# Fitting a minibinder to a helix face of a DUF3168 protein

How does a binder grip a surface where small, nonpolar side chains sit right beside charged ones? It has to cover the hydrophobic part closely while leaving each nearby charge a partner or access to water. That is the problem posed by this site on a DUF3168 domain-containing protein from Rhizorhabdus. All structures and binding effects here come from computation rather than experiment.

Target sequence: MEEWLRAKMLASAGITAIAGNHVDWGLRPAGDQMPGIGLTVISNPLARRMTGKPTWRDARVQADCWATTPGEAIRLGRAIEDQFEGLRETVDGKKYRVFVIDADGKTEPDAARIAHRAQVDLRISYQV

Starting 92-residue minibinder: MSIEEEFEEVARRFREFLEGKISSSDLAKYIIELARKLSKREFERVAEYAKSRGYRDLYNVLKILLNVGAKSPEAELTVRLALDDTKRRANQ

The binder meets the target through helix 4, helix 5 and the loop between them. Each mutant is built on the running best, initially the starting design, and compared with it.

## The helix 5 face and Asn67

Asn67Glu + Thr78Lys + Leu81Val ranks far lower, with no reliable pose. Asn67 originally hydrogen-bonds to the target backbone at Gly20 and Asn21, Thr78 rests on target Leu10 and Ala11, and Leu81 covers target Trp4, Ala7, Lys8 and Val91. Adding charges while shrinking that leucine probably disturbs both helices' footing.

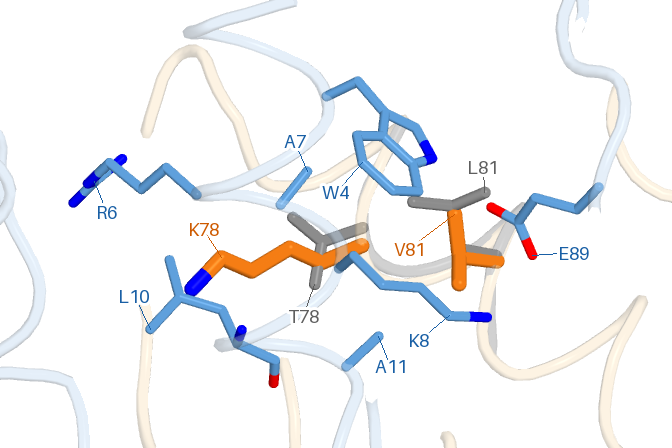
Leu81Val and Thr78Lys overlaid on the earlier pose near Trp4, Leu10 and Ala11, with old side chains gray, new ones orange and target residues blue. These views use one predicted model apiece and draw its polar contacts as dashes; some don't hold up in repeat predictions, and the text doesn't count them.

Asn67Asp + Leu77Gln + Leu81Gln is predicted to be strongly deleterious, and its placement is uncertain. Leu77 normally lies against target Glu3 and Ala7. Two polar amides now replace leucines on the packing face, while aspartate lacks the side-chain hydrogen-bond donor of Asn67.

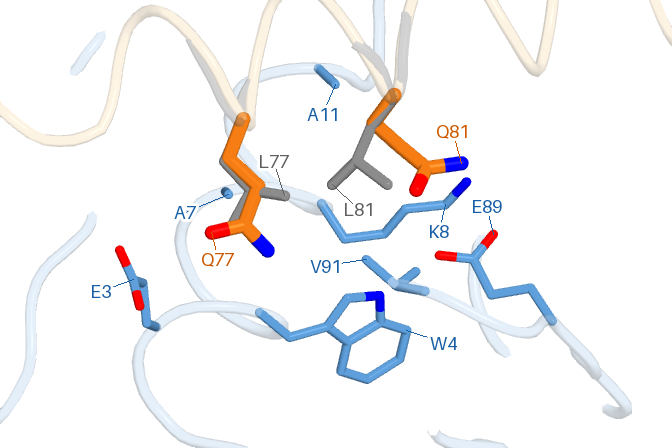
Leu81Gln and Leu77Gln overlaid on the earlier pose near target Glu3, Trp4, Ala7 and Val91.

Leu77Lys + Leu81Val + Asp85Glu is a much poorer predicted binder, without a dependable pose. Glutamate keeps the charge that pairs Asp85 with target Lys8, so losing the two leucines seems the likelier cause.

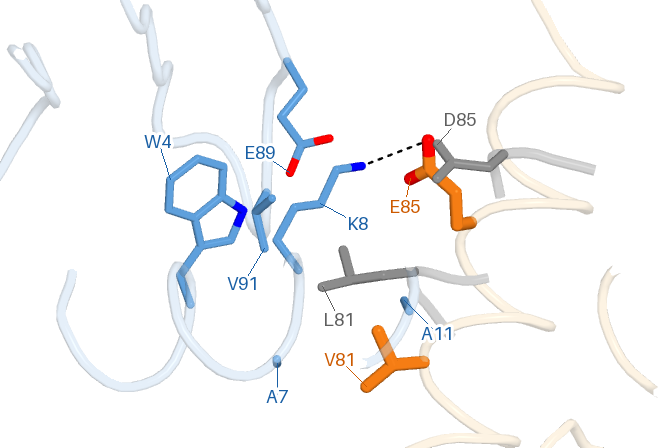
Leu81Val and Asp85Glu beside target Trp4, Lys8 and Glu89.

Ile64Thr + Leu77Phe is predicted to be neutral and is not kept. Phenylalanine retains the contacts with target Glu3 and Ala7 and extends to Trp4 and Val91, while binder Ala82 picks up target Ala11. Thr64, however, only grazes target Leu10 and Ala11, where isoleucine sat against Ala11. The gains and the loss may cancel.

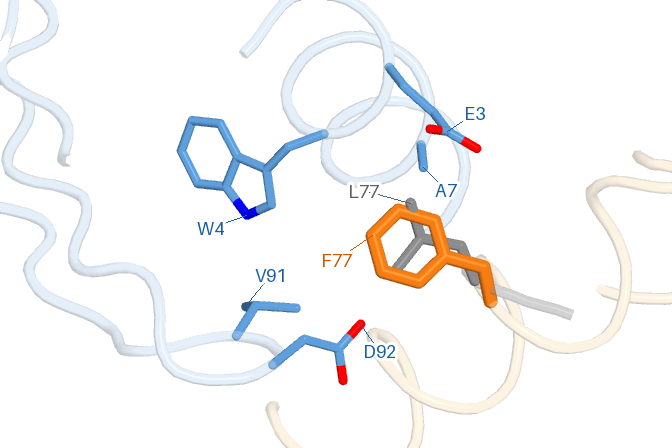
Leu77Phe among target Glu3, Trp4, Ala7 and Val91.

Asn67Asp + Glu74Asp + Leu81Val ranks much lower, and no convincing complex emerges. Each edit looks conservative, but together they remove a hydrogen-bond donor, shorten the loop acid that pairs with target Arg6, and trim the leucine spanning target Trp4 and Lys8.

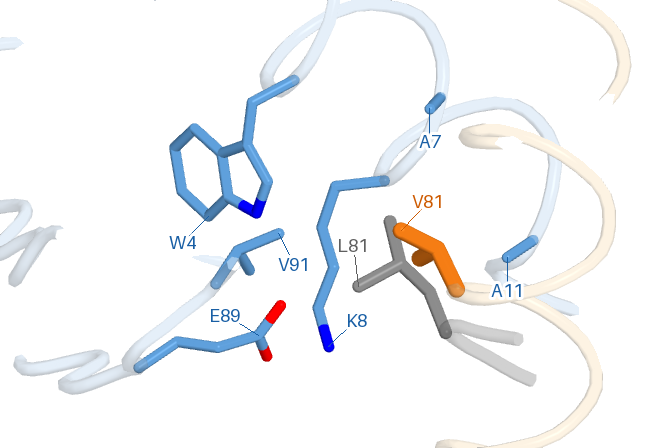
Leu81Val near target Trp4, Ala7, Lys8 and Val91.

## Helix 4 and the loop

For Ile64Val + Glu74Trp + Arg80Trp, the prediction is strongly deleterious and the pose unresolved. Valine is a modest trim beside target Ala11. The tryptophans remove the binder's salt bridges to target Arg6 and Asp92, plausibly leaving those charges unpaired next to bulky rings.

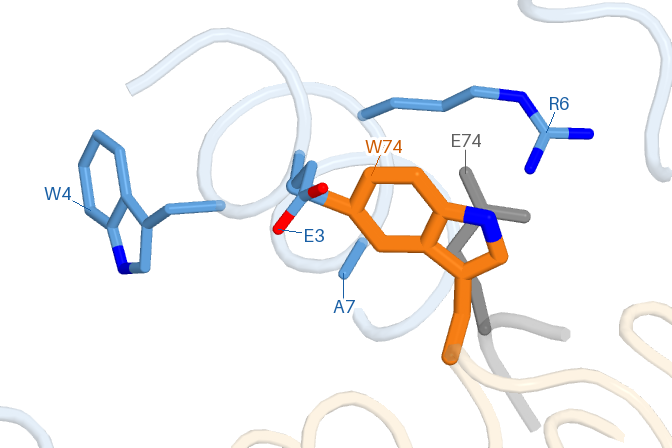
Glu74Trp near target Glu3, Trp4 and Arg6.

Ile64Met + Asn67Gln ranks far lower. Methionine merely brushes target Leu10 and Ala11. Gln67 keeps the hydrogen bond from its own backbone to target Asn21, but loses asparagine's side-chain bonds and packing at Gly20 and Asn21. One extra methylene may put the amide out of register, though the edits are not tested separately.

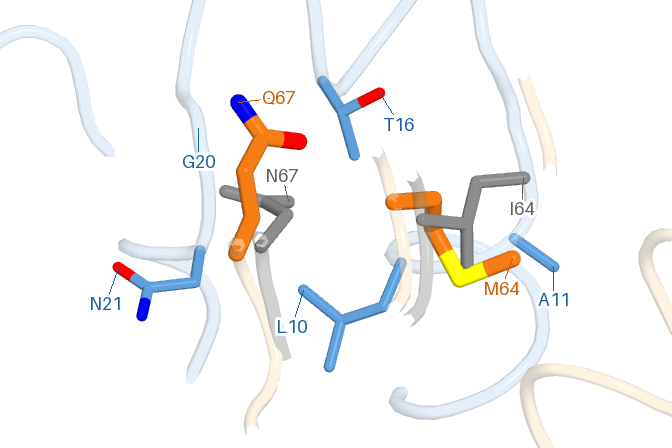
Asn67Gln and Ile64Met beside target Leu10, Ala11, Gly20 and Asn21.

Glu74Lys + Leu77Gln makes a far poorer predicted binder with no settled position. Lysine puts a positive charge where glutamate paired with target Arg6, and glutamine offers a polar group to the methyl of target Ala7. Either mismatch could contribute.

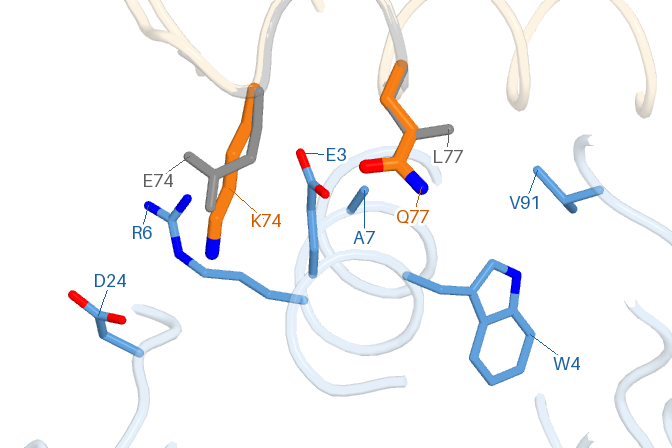
Glu74Lys and Leu77Gln overlaid on the earlier pose near target Glu3, Arg6 and Ala7.

Ile64Phe + Asn67Asp + Arg80Ala is predicted to be highly deleterious, again without a trustworthy pose. A ring may crowd target Ala11, aspartate cannot donate to backbone carbonyls in the target's Gly20–Asn21 loop, and alanine gives up the salt bridge to target Asp92.

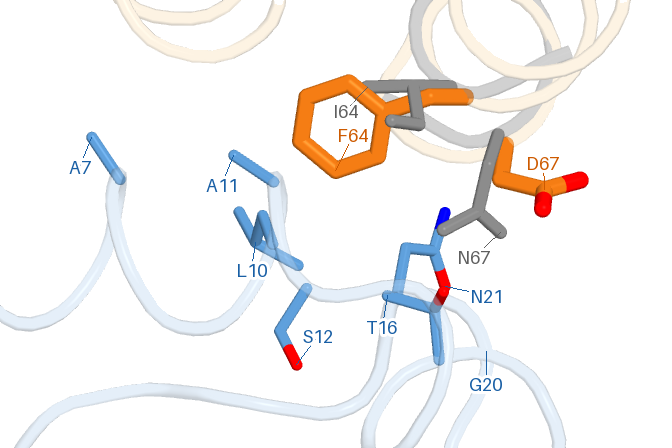
Asn67Asp and Ile64Phe overlaid on the earlier pose near target Ala11, Gly20 and Asn21.

## Along helix 5 and across to helix 4

Asp85Pro + Arg88Gln ranks far below the running best and cannot be placed reliably. Glutamine removes a positive charge close to target Lys8, which might seem helpful. But proline gives up the salt bridge to that same lysine and, lacking a backbone NH, probably distorts helix 5.

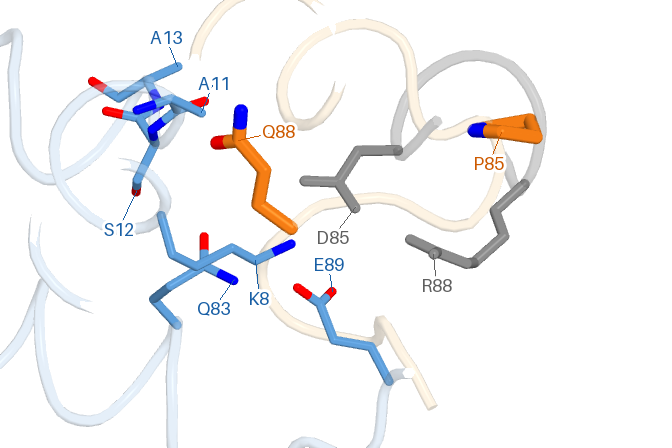
Arg88Gln and Asp85Pro overlaid on the earlier pose near target Lys8 and Glu89.

Val68Ile + Leu77Thr + Arg80Lys is a much weaker predicted binder, its pose uncertain. Isoleucine adds bulk where Val68 meets target Leu10, and lysine keeps the charge facing target Asp92 with less reach. Threonine, short and partly polar, may cover target Ala7 less well than leucine.

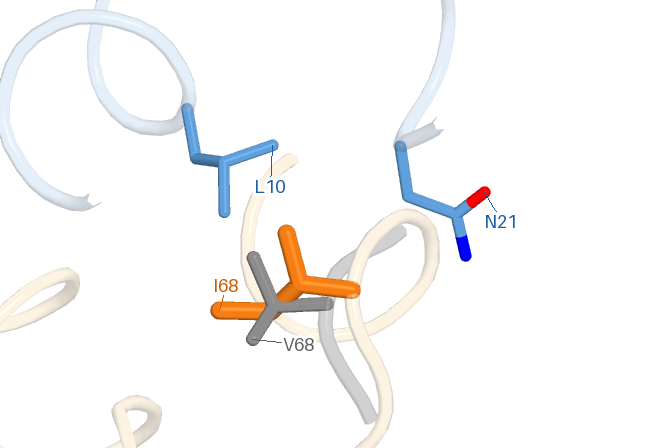
Val68Ile overlaid on the earlier pose near target Leu10 and Asn21.

Ile64Val + Leu77Ile + Leu81Ser ranks much lower and yields no credible complex. The first two edits stay hydrophobic, but serine is too small to reproduce the packing of Leu81 across target Trp4, Ala7, Lys8 and Val91, making it the leading suspect.

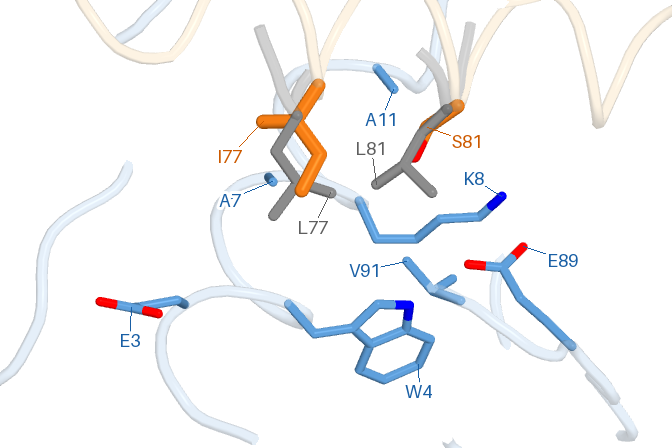
Leu81Ser and Leu77Ile near target Trp4, Ala7, Lys8 and Val91.

Ile64Met + Leu77Ile + Thr78Met is predicted to be severely deleterious, leaving the pose undefined. All the new side chains are nonpolar, so shape is the likely issue. Methionine may need more room than Thr78 has against target Leu10 and Ala11, and isoleucine branches closer to the backbone than leucine.

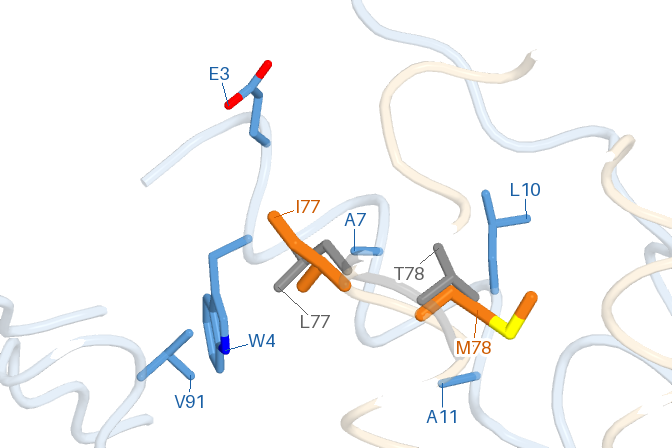
Thr78Met and Leu77Ile near target Ala7, Leu10 and Ala11.

## Around Ala11 and Arg6

Phe7Ala + Asn60Asp + Ile64Val is predicted to be beneficial, and all three edits enter the running best. Valine packs against target Ala11 as isoleucine did. Binder positions 7, in helix 1, and 60, in helix 4, make no lasting target contact before or after, so the contacts do not explain the gain.

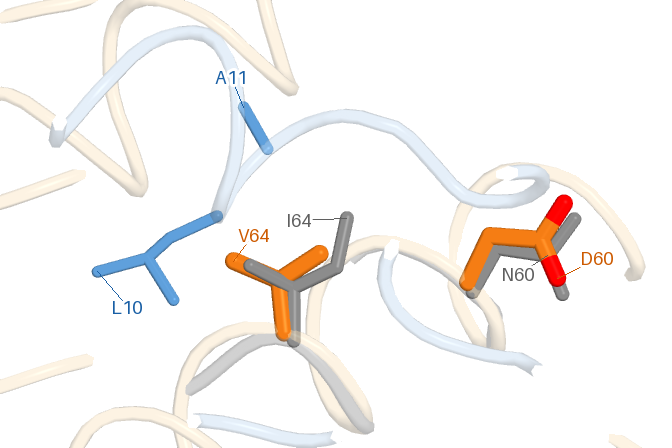
Ile64Val and Asn60Asp with target Leu10 and Ala11.

Thr78Leu + Arg88Lys ranks far lower, with no dependable pose. In the running best, Thr78 nestles among target Ala7, Leu10 and Ala11, and Arg88 forms a salt bridge with target Glu89. Lysine preserves that charge, so crowding by leucine is a reasonable guess, consistent with the other larger residues tried at 78.

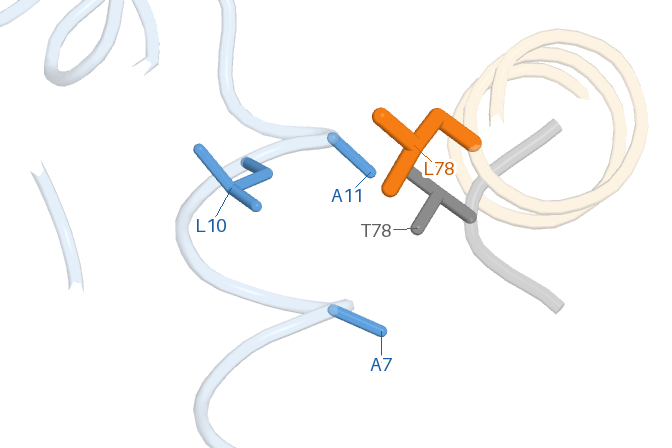
Thr78Leu against target Ala7, Leu10 and Ala11.

Ser72Glu + Glu74Tyr is a better predicted binder and becomes the running best. Ser72 had no persistent contact, but Glu72 takes over the salt bridge to target Arg6. Tyr74 packs against target Glu3, and binder Val68 regains contact with target Leu10. The earlier mutants at 74 supplied no replacement acid at 72, which suggests that an aromatic fits here when Arg6 keeps a partner.

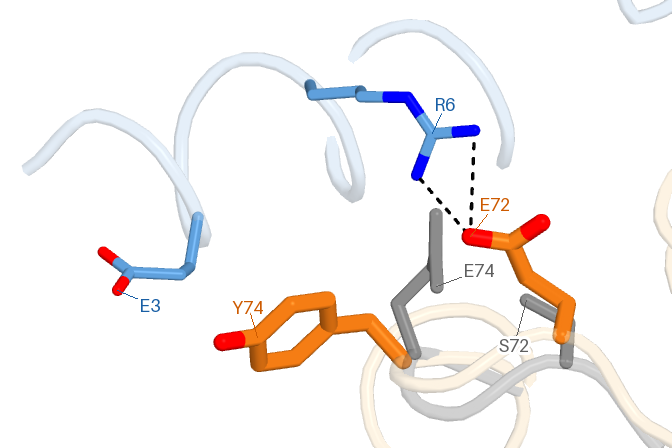
Glu74Tyr and Ser72Glu beside target Glu3 and Arg6.

## Helix 5 and the target's strand edge

Leu77Lys + Arg80Met + Leu81Phe is predicted to be strongly deleterious. Lys77 trades packing on target Ala7 for a salt bridge with Glu3, and Met80 loses the bridge to target Asp92. Phe81 touches target Ala7 but gives up Trp4 and Lys8.

Helix 4 appears to shift as well. Binder Asp60 and Val64 meet target Ala13, while Asn67 bonds to target Thr16 and loses its Gly20 contacts and its backbone bond to Asn21. The new contacts apparently cannot replace the original fit.

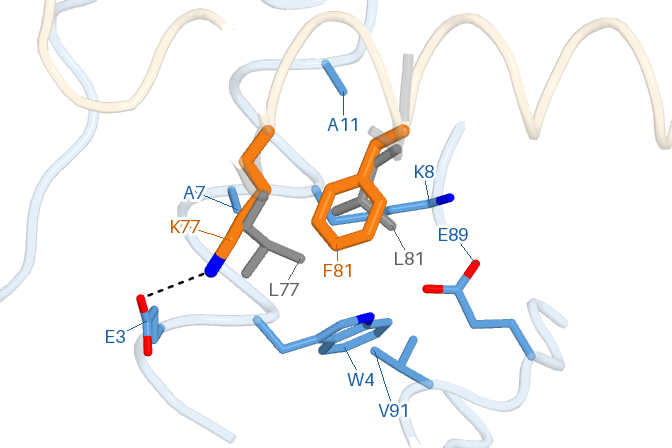
Leu81Phe and Leu77Lys near target Glu3, Trp4, Ala7 and Lys8.

Glu6Pro + Lys37Arg + Asp84Met ranks about the same and is not carried forward. Binder positions 6 and 37, in helices 1 and 2, have no stable target contact either way. Met84 adds packing against target Glu89 where aspartate had none, but the mutant shows no net predicted benefit.

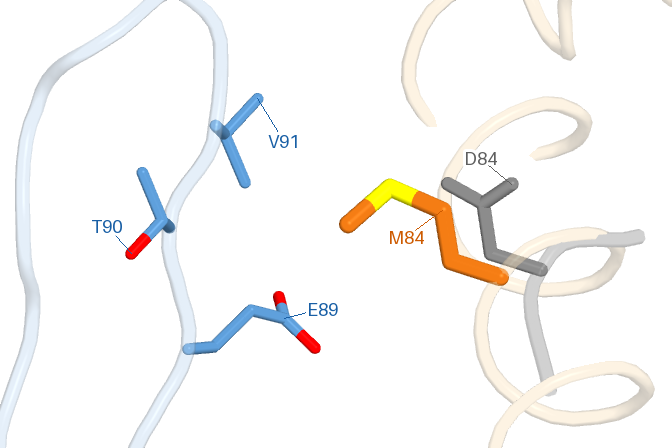
Asp84Met beside target Glu89, Thr90 and Val91.

## What this target wants

The best design carries Phe7Ala + Asn60Asp + Ile64Val + Ser72Glu + Glu74Tyr. It ranks far higher than the start, and its interface is modelled with confidence.

Final sequence: MSIEEEAEEVARRFREFLEGKISSSDLAKYIIELARKLSKREFERVAEYAKSRGYRDLYDVLKVLLNVGAKEPYAELTVRLALDDTKRRANQ

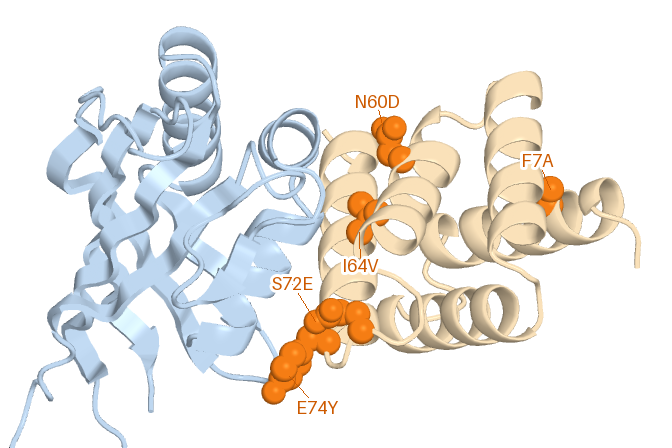
The final complex, with the target pale blue, the binder pale orange and side chains that differ from the start shown as orange spheres.

The predictions favor a closely fitted, largely nonpolar center. Binder Leu81 covers target Trp4, Ala7 and Lys8, and Leu77 covers Ala7, with phenylalanine apparently tolerated at 77. Compact binder residues Val64, Val68 and Thr78 suit target Leu10 and Ala11.

Around this center, they favor binder Asn67 for the target backbone at Gly20 and Asn21, and Tyr74 against target Glu3. They also favor complementary charges: binder Glu72, Arg80, Asp85 and Arg88 pair with target Arg6, Asp92, Lys8 and Glu89, respectively.

Because edits came in groups, the warnings for single positions are inferences. The predictions argue against replacing Leu81 or Asn67, putting polar residues at 77, enlarging 64 or 78, placing proline in helix 5, and leaving target Arg6 or Asp92 without a partner.